# Editing a minibinder against O-acetyl-ADP-ribose deacetylase

The starting design is a helical minibinder of 66 residues, and the prediction cannot place it reliably on its target, O-acetyl-ADP-ribose deacetylase. Every structure and binding outcome here is computed, and none has been measured.

Target sequence: MKIVQGDITRLDVDAIVNAANGQLAPGGGVCGAIHRAAGSDLAEACAKIGGCPTGEARITPGFDLKARYVIHAVGPVWHGGDSGEDEALAACYRNAIALANENGLRSIAFPAISTGIYGFPPERAATLAVEAAGKALAKHPKVERVIFCCFDDVSAKRHRNALAAYRKQP

Starting design: QRAFPSDAAQKAFLERVYAELRRRGLLTPSVRDEFQNWTRLMKVFSPAVRYREFSRFFRRILEANQ

Predicted starting complex, target first:
């Protein structure tokens, strides 16, 4: 697992993950940036899928992106932690990596999921992301590389701390 | 503007692409899996979108293996 700071829409990987909404519609934040960089055919592909439940993922071509695919993962809205938000966030990473493996993809890059307007506490989310991705990597051998693409140095530090803690576990 | 004029033309295009990749030693299991994925994902799009995206995919494979 690797942490980079930068623009996920410019990564040359097999798949990037979109922090998607349940309608799979163009949104704000990283979702909006991905749709703008991919061009309008991405929104057309998403409309034909017809939505995605929280915790699940769907795959499309990457269109005008350098990445060959987009994996759309729908993270939970934070409601205080007692509505299954931890498992739903973990499921996003698990299901996205499983989908990459099923499609023969060897690299996948994640933005932070649910930590924007969805309100997931950022340190808790980074810990869950690294733990879920690490477990999924062990189960899905075709996926060789997971990248956490962080918007800023604060998020990169959170993910580096989470990765260091994960690697200390027996 | 450019589009596959028929399903038969698309099939012929893919056969030429496979033959060229085989000739270059680039038709690995991973590349074959990706072409199968692309075919499945592109079924819902117009012939013009399919032509552009298959052409782009083939070009990317050639560039990655120069």
């Amino acid at each position: 697992m690797k942490i980079v700071q930068g623009d996920i829409t410019r990564l040359d990987v097999d798949a990037i993950v979109n922090a998607a909404n349940g309608q799979l519609a163009p949104g704000g934040g990283v979702c909006g940036a991905i749709h703008r960089a991919a061009g309008s055919d991405l929104a057309e592909a998403c409309a034909k899928i017809g939505g995605c439940p929280t915790g699940e993922a769907r795959i499309t071509p990457g269109f005008d992106l350098k990445a060959r695919y987009v994996i759309h993962a729908v993270g939970p809205v934070w409601h205080g932690g007692d509505s299954g938000e931890d498992e739903a966030l973990a499921a996003c990473y698990r299901n996205a990596i499983a989908l990459a493996n099923e499609n023969g993809l060897r690299s996948i890059a994640f933005p932070a999921i649910s930590t924007g307007i969805y309100g997931f506490p950022p340190e808790r989310a980074a810990t869950l992301a690294v733990e879920a991705a690490g477990k999924a990597l062990a189960k899905h051998p075709k996926v060789e590389r997971v990248i956490f693409c962080c918007f800023d140095d604060v998020s990169a530090k959170r993910h580096r701390n989470a990765l260091a803690a994960y690697r200390k576990q027996p | 503007q450019r589009a596959f004029p028929s399903d038969a033309a698309q099939k012929a295009f893919l056969e030429r692409v496979y033959a060229e990749l085989r000739r270059r030693g680039l038709l690995t299991p991973s590349v074959r899996d990706e072409f199968q994925n692309w075919t499945r994902l592109m079924k819902v799009f117009s012939p013009a979108v399919r032509y552009r995206e298959f052409s782009r995919f083939f070009r990317r494979i050639l560039e990655a293996n120069q």

Each trial makes one edit to the best design so far and compares the variant with that design. Edited residues always belong to the binder.

## Trial 1: Arg60→Phe

The Arg60→Phe variant's predicted grip on the target is looser than before. The edit replaces a positive side chain in helix 3 with an aromatic ring. Neither version has a dependable placement, so contacts cannot explain the difference. Arg60 stays.

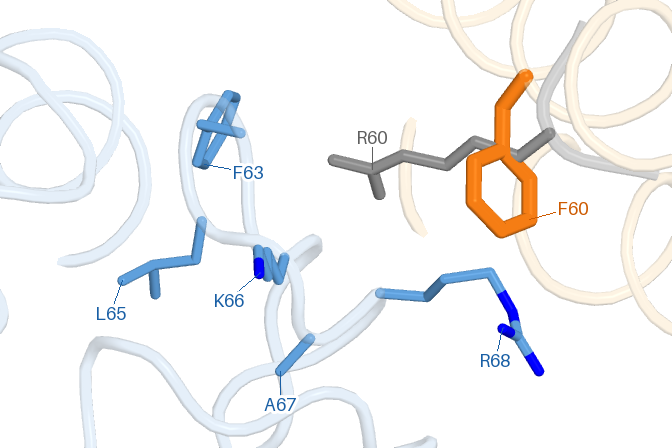
Arg60→Phe, with the old side chain in gray, the new one in orange and target residues Phe63, Leu65, Lys66, Ala67 and Arg68 in blue. Only one of the repeated predictions is pictured each time, with dashes for its possible hydrogen bonds; the discussion ignores those that don't recur across predictions.

## Trial 2: Asn37→Gln

Following Asn37→Gln, the target is expected to be bound less well than by the starting design. This helix 2 side chain keeps its amide and grows by one carbon. The binder's position remains uncertain, leaving no structural explanation, and the edit is dropped.

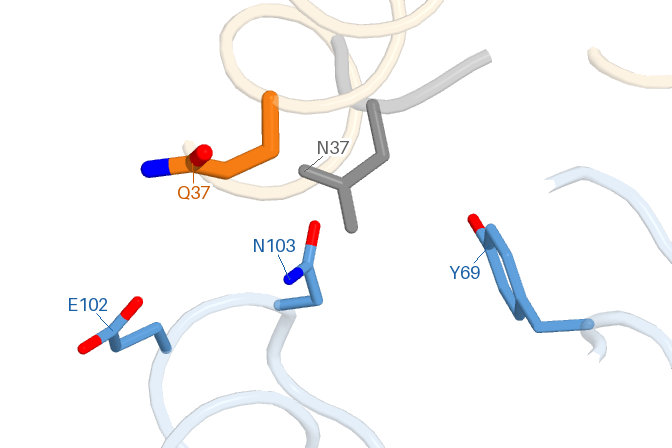
Asn37→Gln, shown with target residues Tyr69, Glu102 and Asn103.

## Trial 3: Val44→Asp

With Val44→Asp, interaction with the target is predicted to be favoured. The binder now takes up a well-defined position, in which Asp44, in the loop between helices 2 and 3, rests against the target's Lys48 and hydrogen-bonds to it through the binder's backbone.

A negative side chain may suit the neighbourhood of a lysine better than valine does. Because the bond uses the backbone, an effect on loop shape is also plausible. This variant becomes the best design so far.

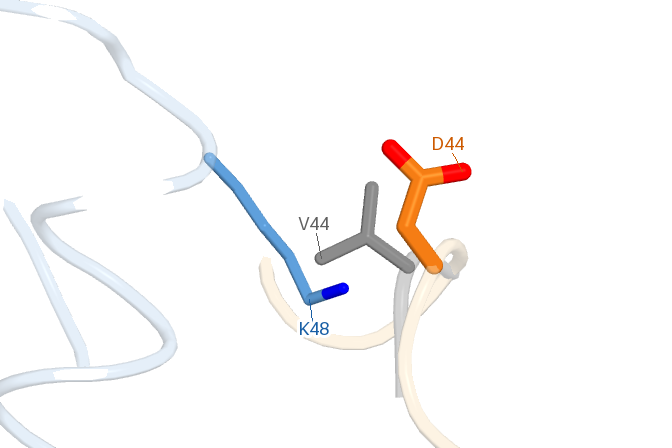
Val44→Asp, shown with the target's Lys48.

## Trial 4: Leu41→Asn

The Leu41→Asn edit seems to hurt predicted binding badly. Leu41, in helix 2, lies against the target's Thr60, Pro61 and Tyr69, and with asparagine the binder no longer docks convincingly. The side chains are similar in size, which suggests that this patch needs leucine's nonpolar surface. Leu41 is kept.

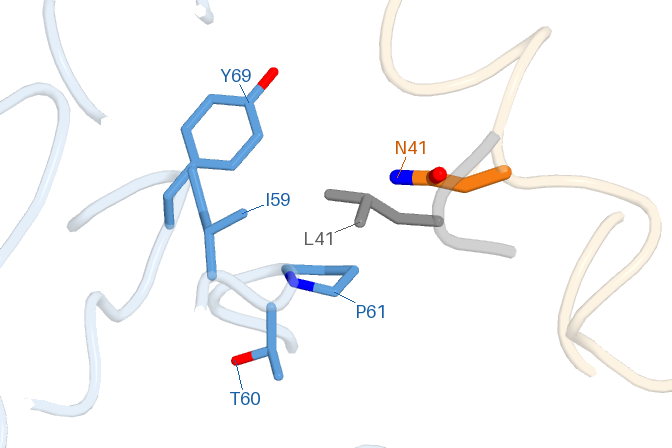
Leu41→Asn, with the variant laid onto the earlier design's pose beside target residues Ile59, Thr60, Pro61 and Tyr69.

## Trial 5: Phe45→Arg

Grafting Phe45→Arg onto the best design so far greatly loosens its modelled grip. From the binder's loop, Phe45 touches Glu44, Ala45 and Lys48 on a target helix, as well as the target's Phe63. Arginine leaves the complex without a reliable arrangement. Although it could in principle pair with Glu44, its charged tip is probably a poor substitute for nonpolar packing here. The edit is discarded.

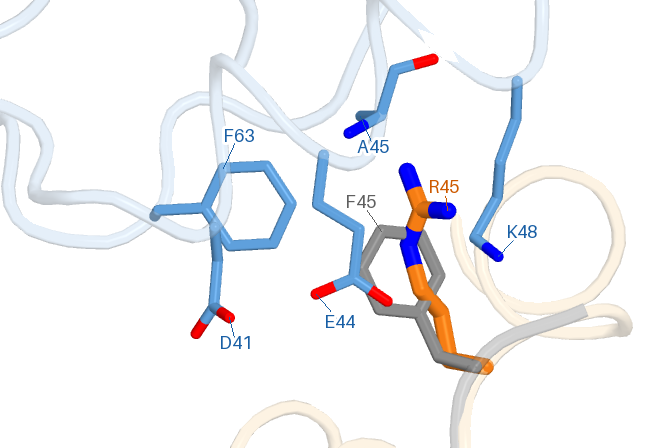
Phe45→Arg, with the variant laid onto the earlier design's pose beside target residues Glu44, Ala45, Lys48 and Phe63.

## Trial 6: Arg56→Asn

The Arg56→Asn variant's computed grip is far looser than before. Arg56, in helix 3, forms a salt bridge with the target's Asp64 and a hydrogen bond to the backbone of its Phe63. Asparagine has neither the charge nor the reach of arginine, which may be why the binder's placement becomes uncertain. Arg56 remains.

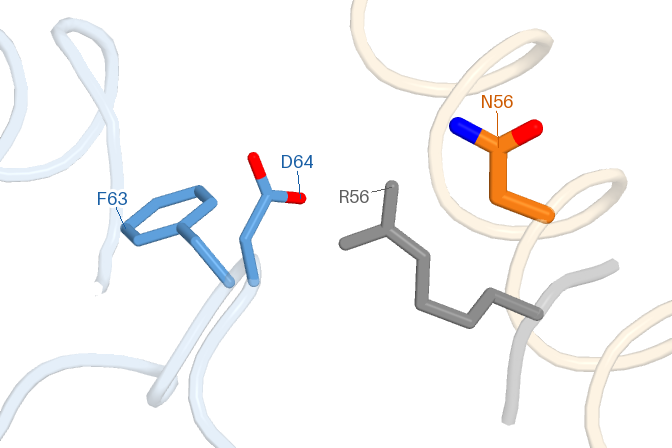
Arg56→Asn, shown with target residues Phe63 and Asp64.

## Trial 7: Leu41→Trp

Following Leu41→Trp, the target is predicted to be bound much worse than by the best design so far. Leucine's fit against the target's Thr60, Pro61 and Tyr69 gives way to an ill-defined complex. Tryptophan is hydrophobic but much bulkier, so the site appears to select for size and shape as well as nonpolar character. Leucine stays.

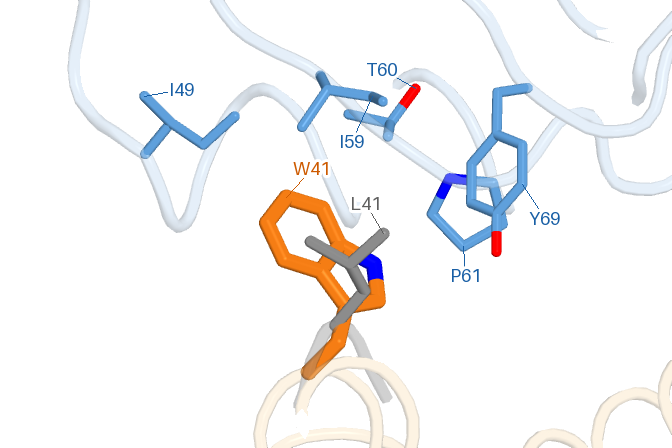
Leu41→Trp, shown with target residues Ile49, Ile59, Thr60, Pro61 and Tyr69.

## Trial 8: Phe45→Leu

With Phe45→Leu, the modelled interaction becomes more favourable. Leucine keeps the ring's contacts with the target's Ala45 and Phe63 but gives up those with Glu44 and Lys48. Nearby, the backbone of binder Ser46 gains a hydrogen bond to target Glu44, and binder Val49 meets target Asp41.

The binder's Glu53 also escapes the like charge of target Asp64, while binder Asp44 loses its bond to Lys48 and binder Phe57 leaves target Arg68. A smaller hydrophobic residue seems to let the surrounding interface settle differently, so an edit can help even as its own contacts shrink. Leu45 is carried forward.

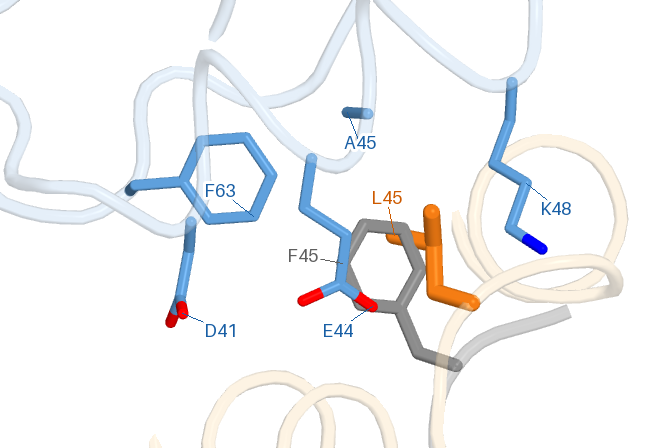
Phe45→Leu, shown with target residues Asp41, Glu44, Ala45, Lys48 and Phe63.

## Trial 9: Glu34→Asp

The Glu34→Asp edit seems to help predicted binding. Glu34, in helix 2, makes a salt bridge with the target's Arg68. Aspartate preserves it, nestles against the target's Arg68 and Tyr69, and hydrogen-bonds to that tyrosine. The shorter side chain probably holds the same charge where it can serve both partners.

Elsewhere, binder Leu41 picks up target Thr60 and binder Leu45 picks up target Glu44, although binder Glu53 is again near target Asp64. Asp34 joins the best design so far.

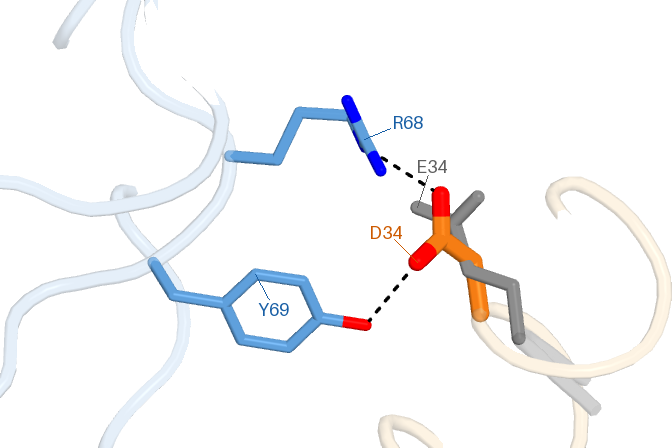
Glu34→Asp, shown with target residues Arg68 and Tyr69.

## Trial 10: Asn37→Gln

Grafting Asn37→Gln onto the current design sharply loosens its predicted grip. This time there are contacts to compare. Asn37 sits against the target's Tyr69 and Asn103, hydrogen-bonding to the tyrosine and to the backbone of Asn103. Glutamine still touches these residues but loses the bonds.

Binder Asp34 also loses its bond to Tyr69 and its close packing, and a new bond from binder Ser46 to target Glu44 does not compensate. The extra carbon likely pushes the amide out of register. Asn37 is retained.

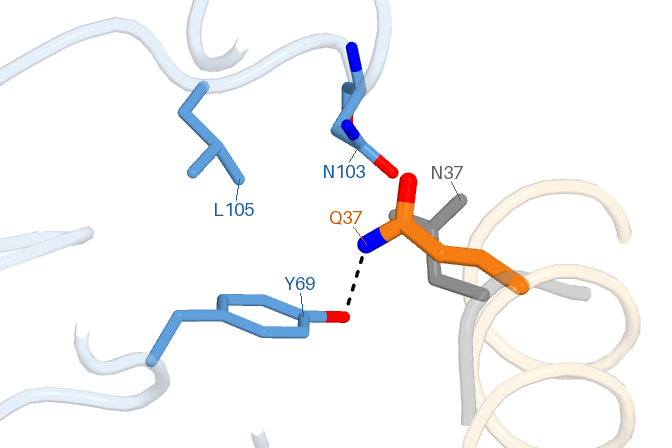
Asn37→Gln, shown with target residues Tyr69, Asn103 and Leu105.

## Trial 11: Leu41→Glu

The Leu41→Glu variant's expected grip is much looser than before. Leucine by now covers the target's Ile59, Thr60, Pro61 and Tyr69, whereas the glutamate variant finds no trustworthy seat. Burying a charge on this largely nonpolar patch would mean stripping away its water for little return. The design keeps Leu41.

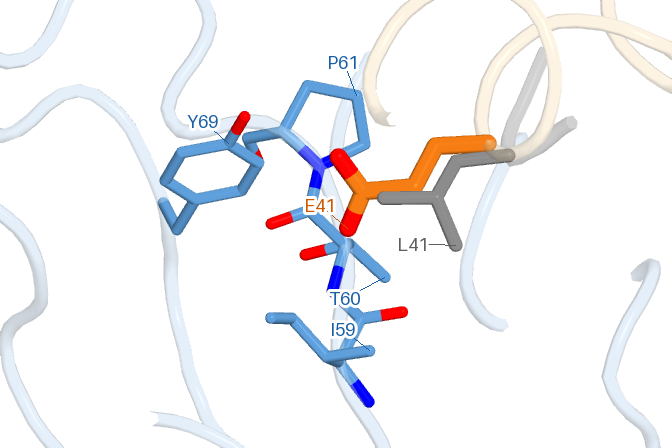
Leu41→Glu, with the variant laid onto the earlier design's pose beside target residues Ile59, Thr60, Pro61 and Tyr69.

## Trial 12: Asn37→Tyr

Following Asn37→Tyr, modelled binding is far worse than for the best design so far. The binder sits differently, and in place of asparagine's bonds to target Tyr69 and Asn103, Tyr37 leans on target Ile49 and Ile59 and bonds to the Ile59 backbone. The large ring probably cannot fit the original site. New contacts need not mean a better complex, and the edit is set aside.

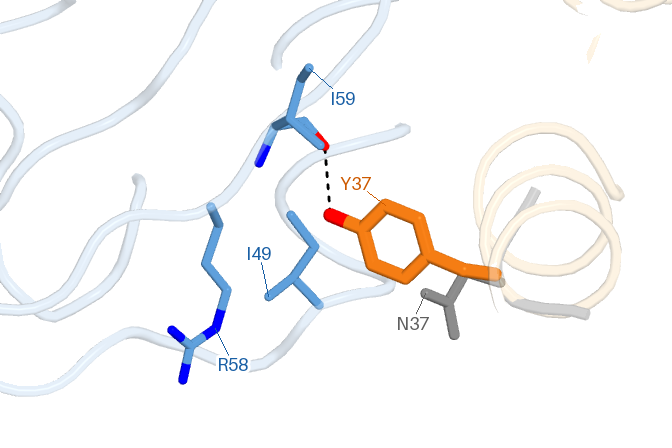
Asn37→Tyr, with the old binder laid onto the new pose beside target residues Ile49, Arg58 and Ile59.

## Trial 13: Met42→Val

The Met42→Val edit seems to do little to predicted binding either way. Met42, in helix 2, presses on the target's Pro61, which the shorter valine only grazes.

Binder Trp38 loses a hydrogen bond to target Tyr69, but binder Arg56 and Arg60 gain contacts with target Phe63, and binder Glu53 moves clear of target Asp64. These shifts may roughly cancel. With no clear gain, Met42 stays.

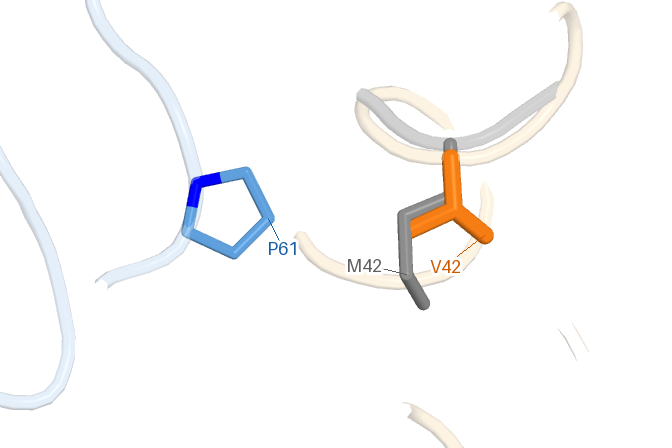
Met42→Val, shown with the target's Pro61.

## Trial 14: Asn37→Ser

With Asn37→Ser, interaction with the target is predicted to be strongly disfavoured. Serine touches and hydrogen-bonds to the target's Asn103 but no longer reaches its Tyr69. Binder Trp38 also loses its bond to Tyr69, and packing is lost between binder Asp34 and target Arg68 and between binder Leu41 and target Ile59.

New contacts, including a salt bridge from binder Asp33 to target Lys142, do not make up for this. Serine appears too short to span the gap that asparagine bridges, so Asn37 remains.

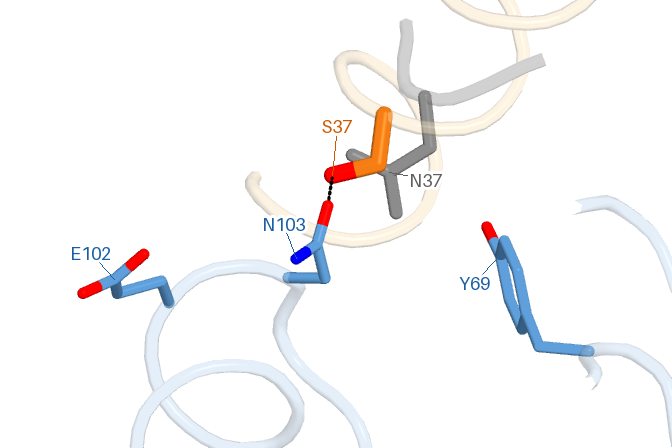
Asn37→Ser, shown with target residues Tyr69, Glu102 and Asn103.

## Trial 15: Glu53→Phe

Grafting Glu53→Phe onto the best design so far improves its computed grip. Glu53, in helix 3, touches the target's Phe63 but holds a negative charge near the target's Asp41 and Asp64. Phenylalanine removes that charge and lies against Pro61 as well as Phe63. Relief of repulsion and added nonpolar packing probably both contribute, though this trial cannot separate them.

Binder Trp38 switches its hydrogen bond from target Tyr69 to the backbone of target Arg68, and binder Phe57 returns to that arginine. Binder Asn37 loses its packing against target Asn103, and binder Ser46 its backbone bond to target Glu44. Phe53 is carried forward.

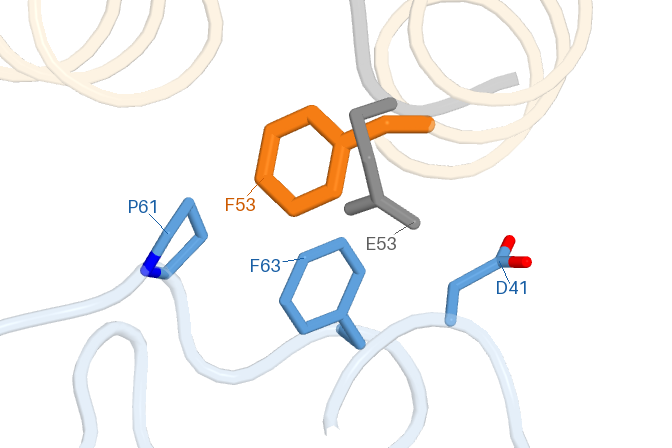
Glu53→Phe, shown with target residues Asp41, Pro61 and Phe63.

## Trial 16: Leu45→Pro

The Leu45→Pro variant's predicted grip is far looser than before. At this stage leucine lies along the target's Glu44, Ala45 and Lys48. Proline merely brushes Lys48, and binder Phe57 loses touch with target Arg68. Though nonpolar, proline has little reach and restricts the backbone, so it may both vacate the patch and distort the loop. Leu45 is kept.

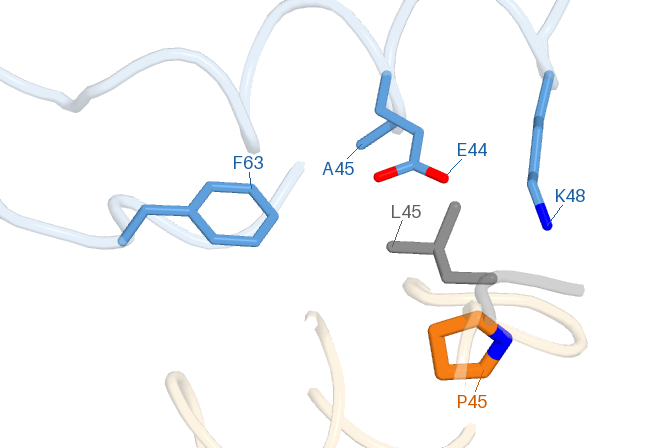
Leu45→Pro, shown with target residues Glu44, Ala45, Lys48 and Phe63.

## Trial 17: Arg52→Pro

Following Arg52→Pro, the target is expected to be bound less well. Arg52, in helix 3, forms a salt bridge with the target's Asp41, while proline makes no lasting contact.

Further along the helix, binder Arg56, Phe57 and Arg60 lose contacts with target Asp64, Arg68 and Leu65 respectively, although binder Met42 gains target Phe63. Proline tends to disrupt helices, so the cost may reflect a disturbed helix as well as the missing charge. Arg52 stays.

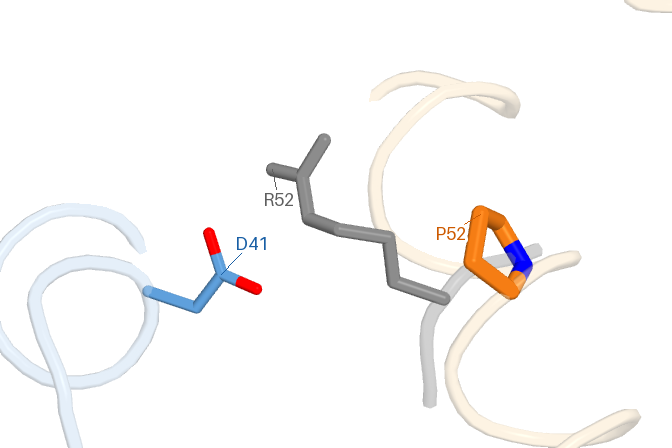
Arg52→Pro, shown with the target's Asp41.

## Trial 18: Arg56→Lys

With Arg56→Lys, the modelled interaction is essentially unaffected. Lysine keeps the salt bridge to the target's Asp64 while giving up arginine's packing against that residue and the hydrogen bond to its backbone. Set beside the asparagine result, this suggests that a long, positive side chain matters more than those extra contacts. Arg56 is retained.

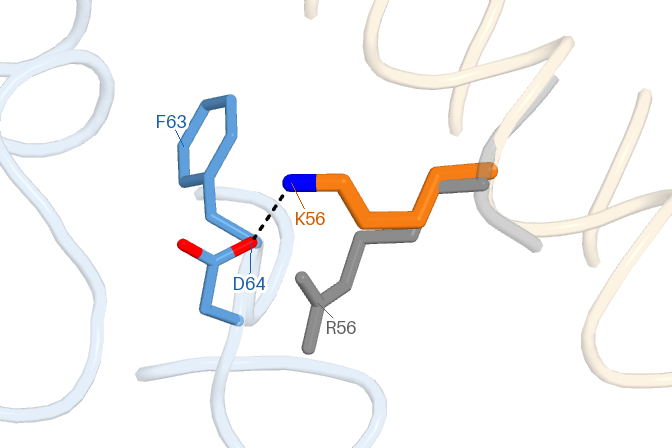
Arg56→Lys, shown with target residues Phe63 and Asp64.

## The final design: Glu34→Asp/Val44→Asp/Phe45→Leu/Glu53→Phe

The best design overall is the one from trial 15. It is predicted to bind far better than the starting design, through a confidently modelled interface.

Final design: QRAFPSDAAQKAFLERVYAELRRRGLLTPSVRDDFQNWTRLMKDLSPAVRYRFFSRFFRRILEANQ

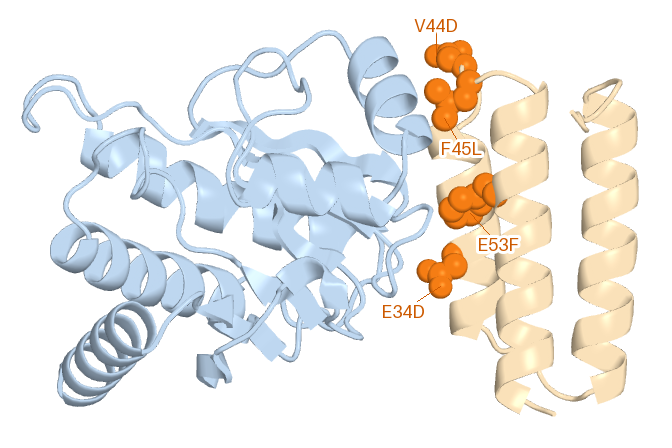
The whole final complex, with the target in pale blue, the binder in pale orange and the side chains that differ from the start as orange spheres.

## What this target wants from a binder

The predictions favour a nonpolar centre over the target's Ile59, Thr60, Pro61, Phe63 and Tyr69. The binder covers it with Trp38, Leu41, Met42 and Phe53. Position 41 strongly prefers leucine to the polar, charged and bulky alternatives tried, position 53 prefers an aromatic ring to an acid, and position 42 tolerates valine. Trp38 is never edited, so its role rests on contacts alone, as do those of the binder's Arg40, Val49 and Phe57.

In the binder's loop, the predictions favour leucine at 45, against the target helix. They also prefer aspartate to valine at 44, even though Asp44 is not among the final contacts.

Around the centre, they favour polar side chains of matching length and charge. Binder Asp34 engages target Arg68 and Tyr69, and binder Asn37 bridges target Tyr69 and Asn103. On helix 3, arginine at 52 pairs with target Asp41, and either arginine or lysine at 56 pairs with target Asp64. Arginine at 60, which bonds to the backbone of target Leu65, is preferred to phenylalanine, though that comparison comes only from the starting design.

The predictions argue against lengthening or shortening Asn37, placing a charge at 41 or 45, putting an acid near the target's Asp41 and Asp64, removing the positive charge at 56, or introducing proline at 45 or 52.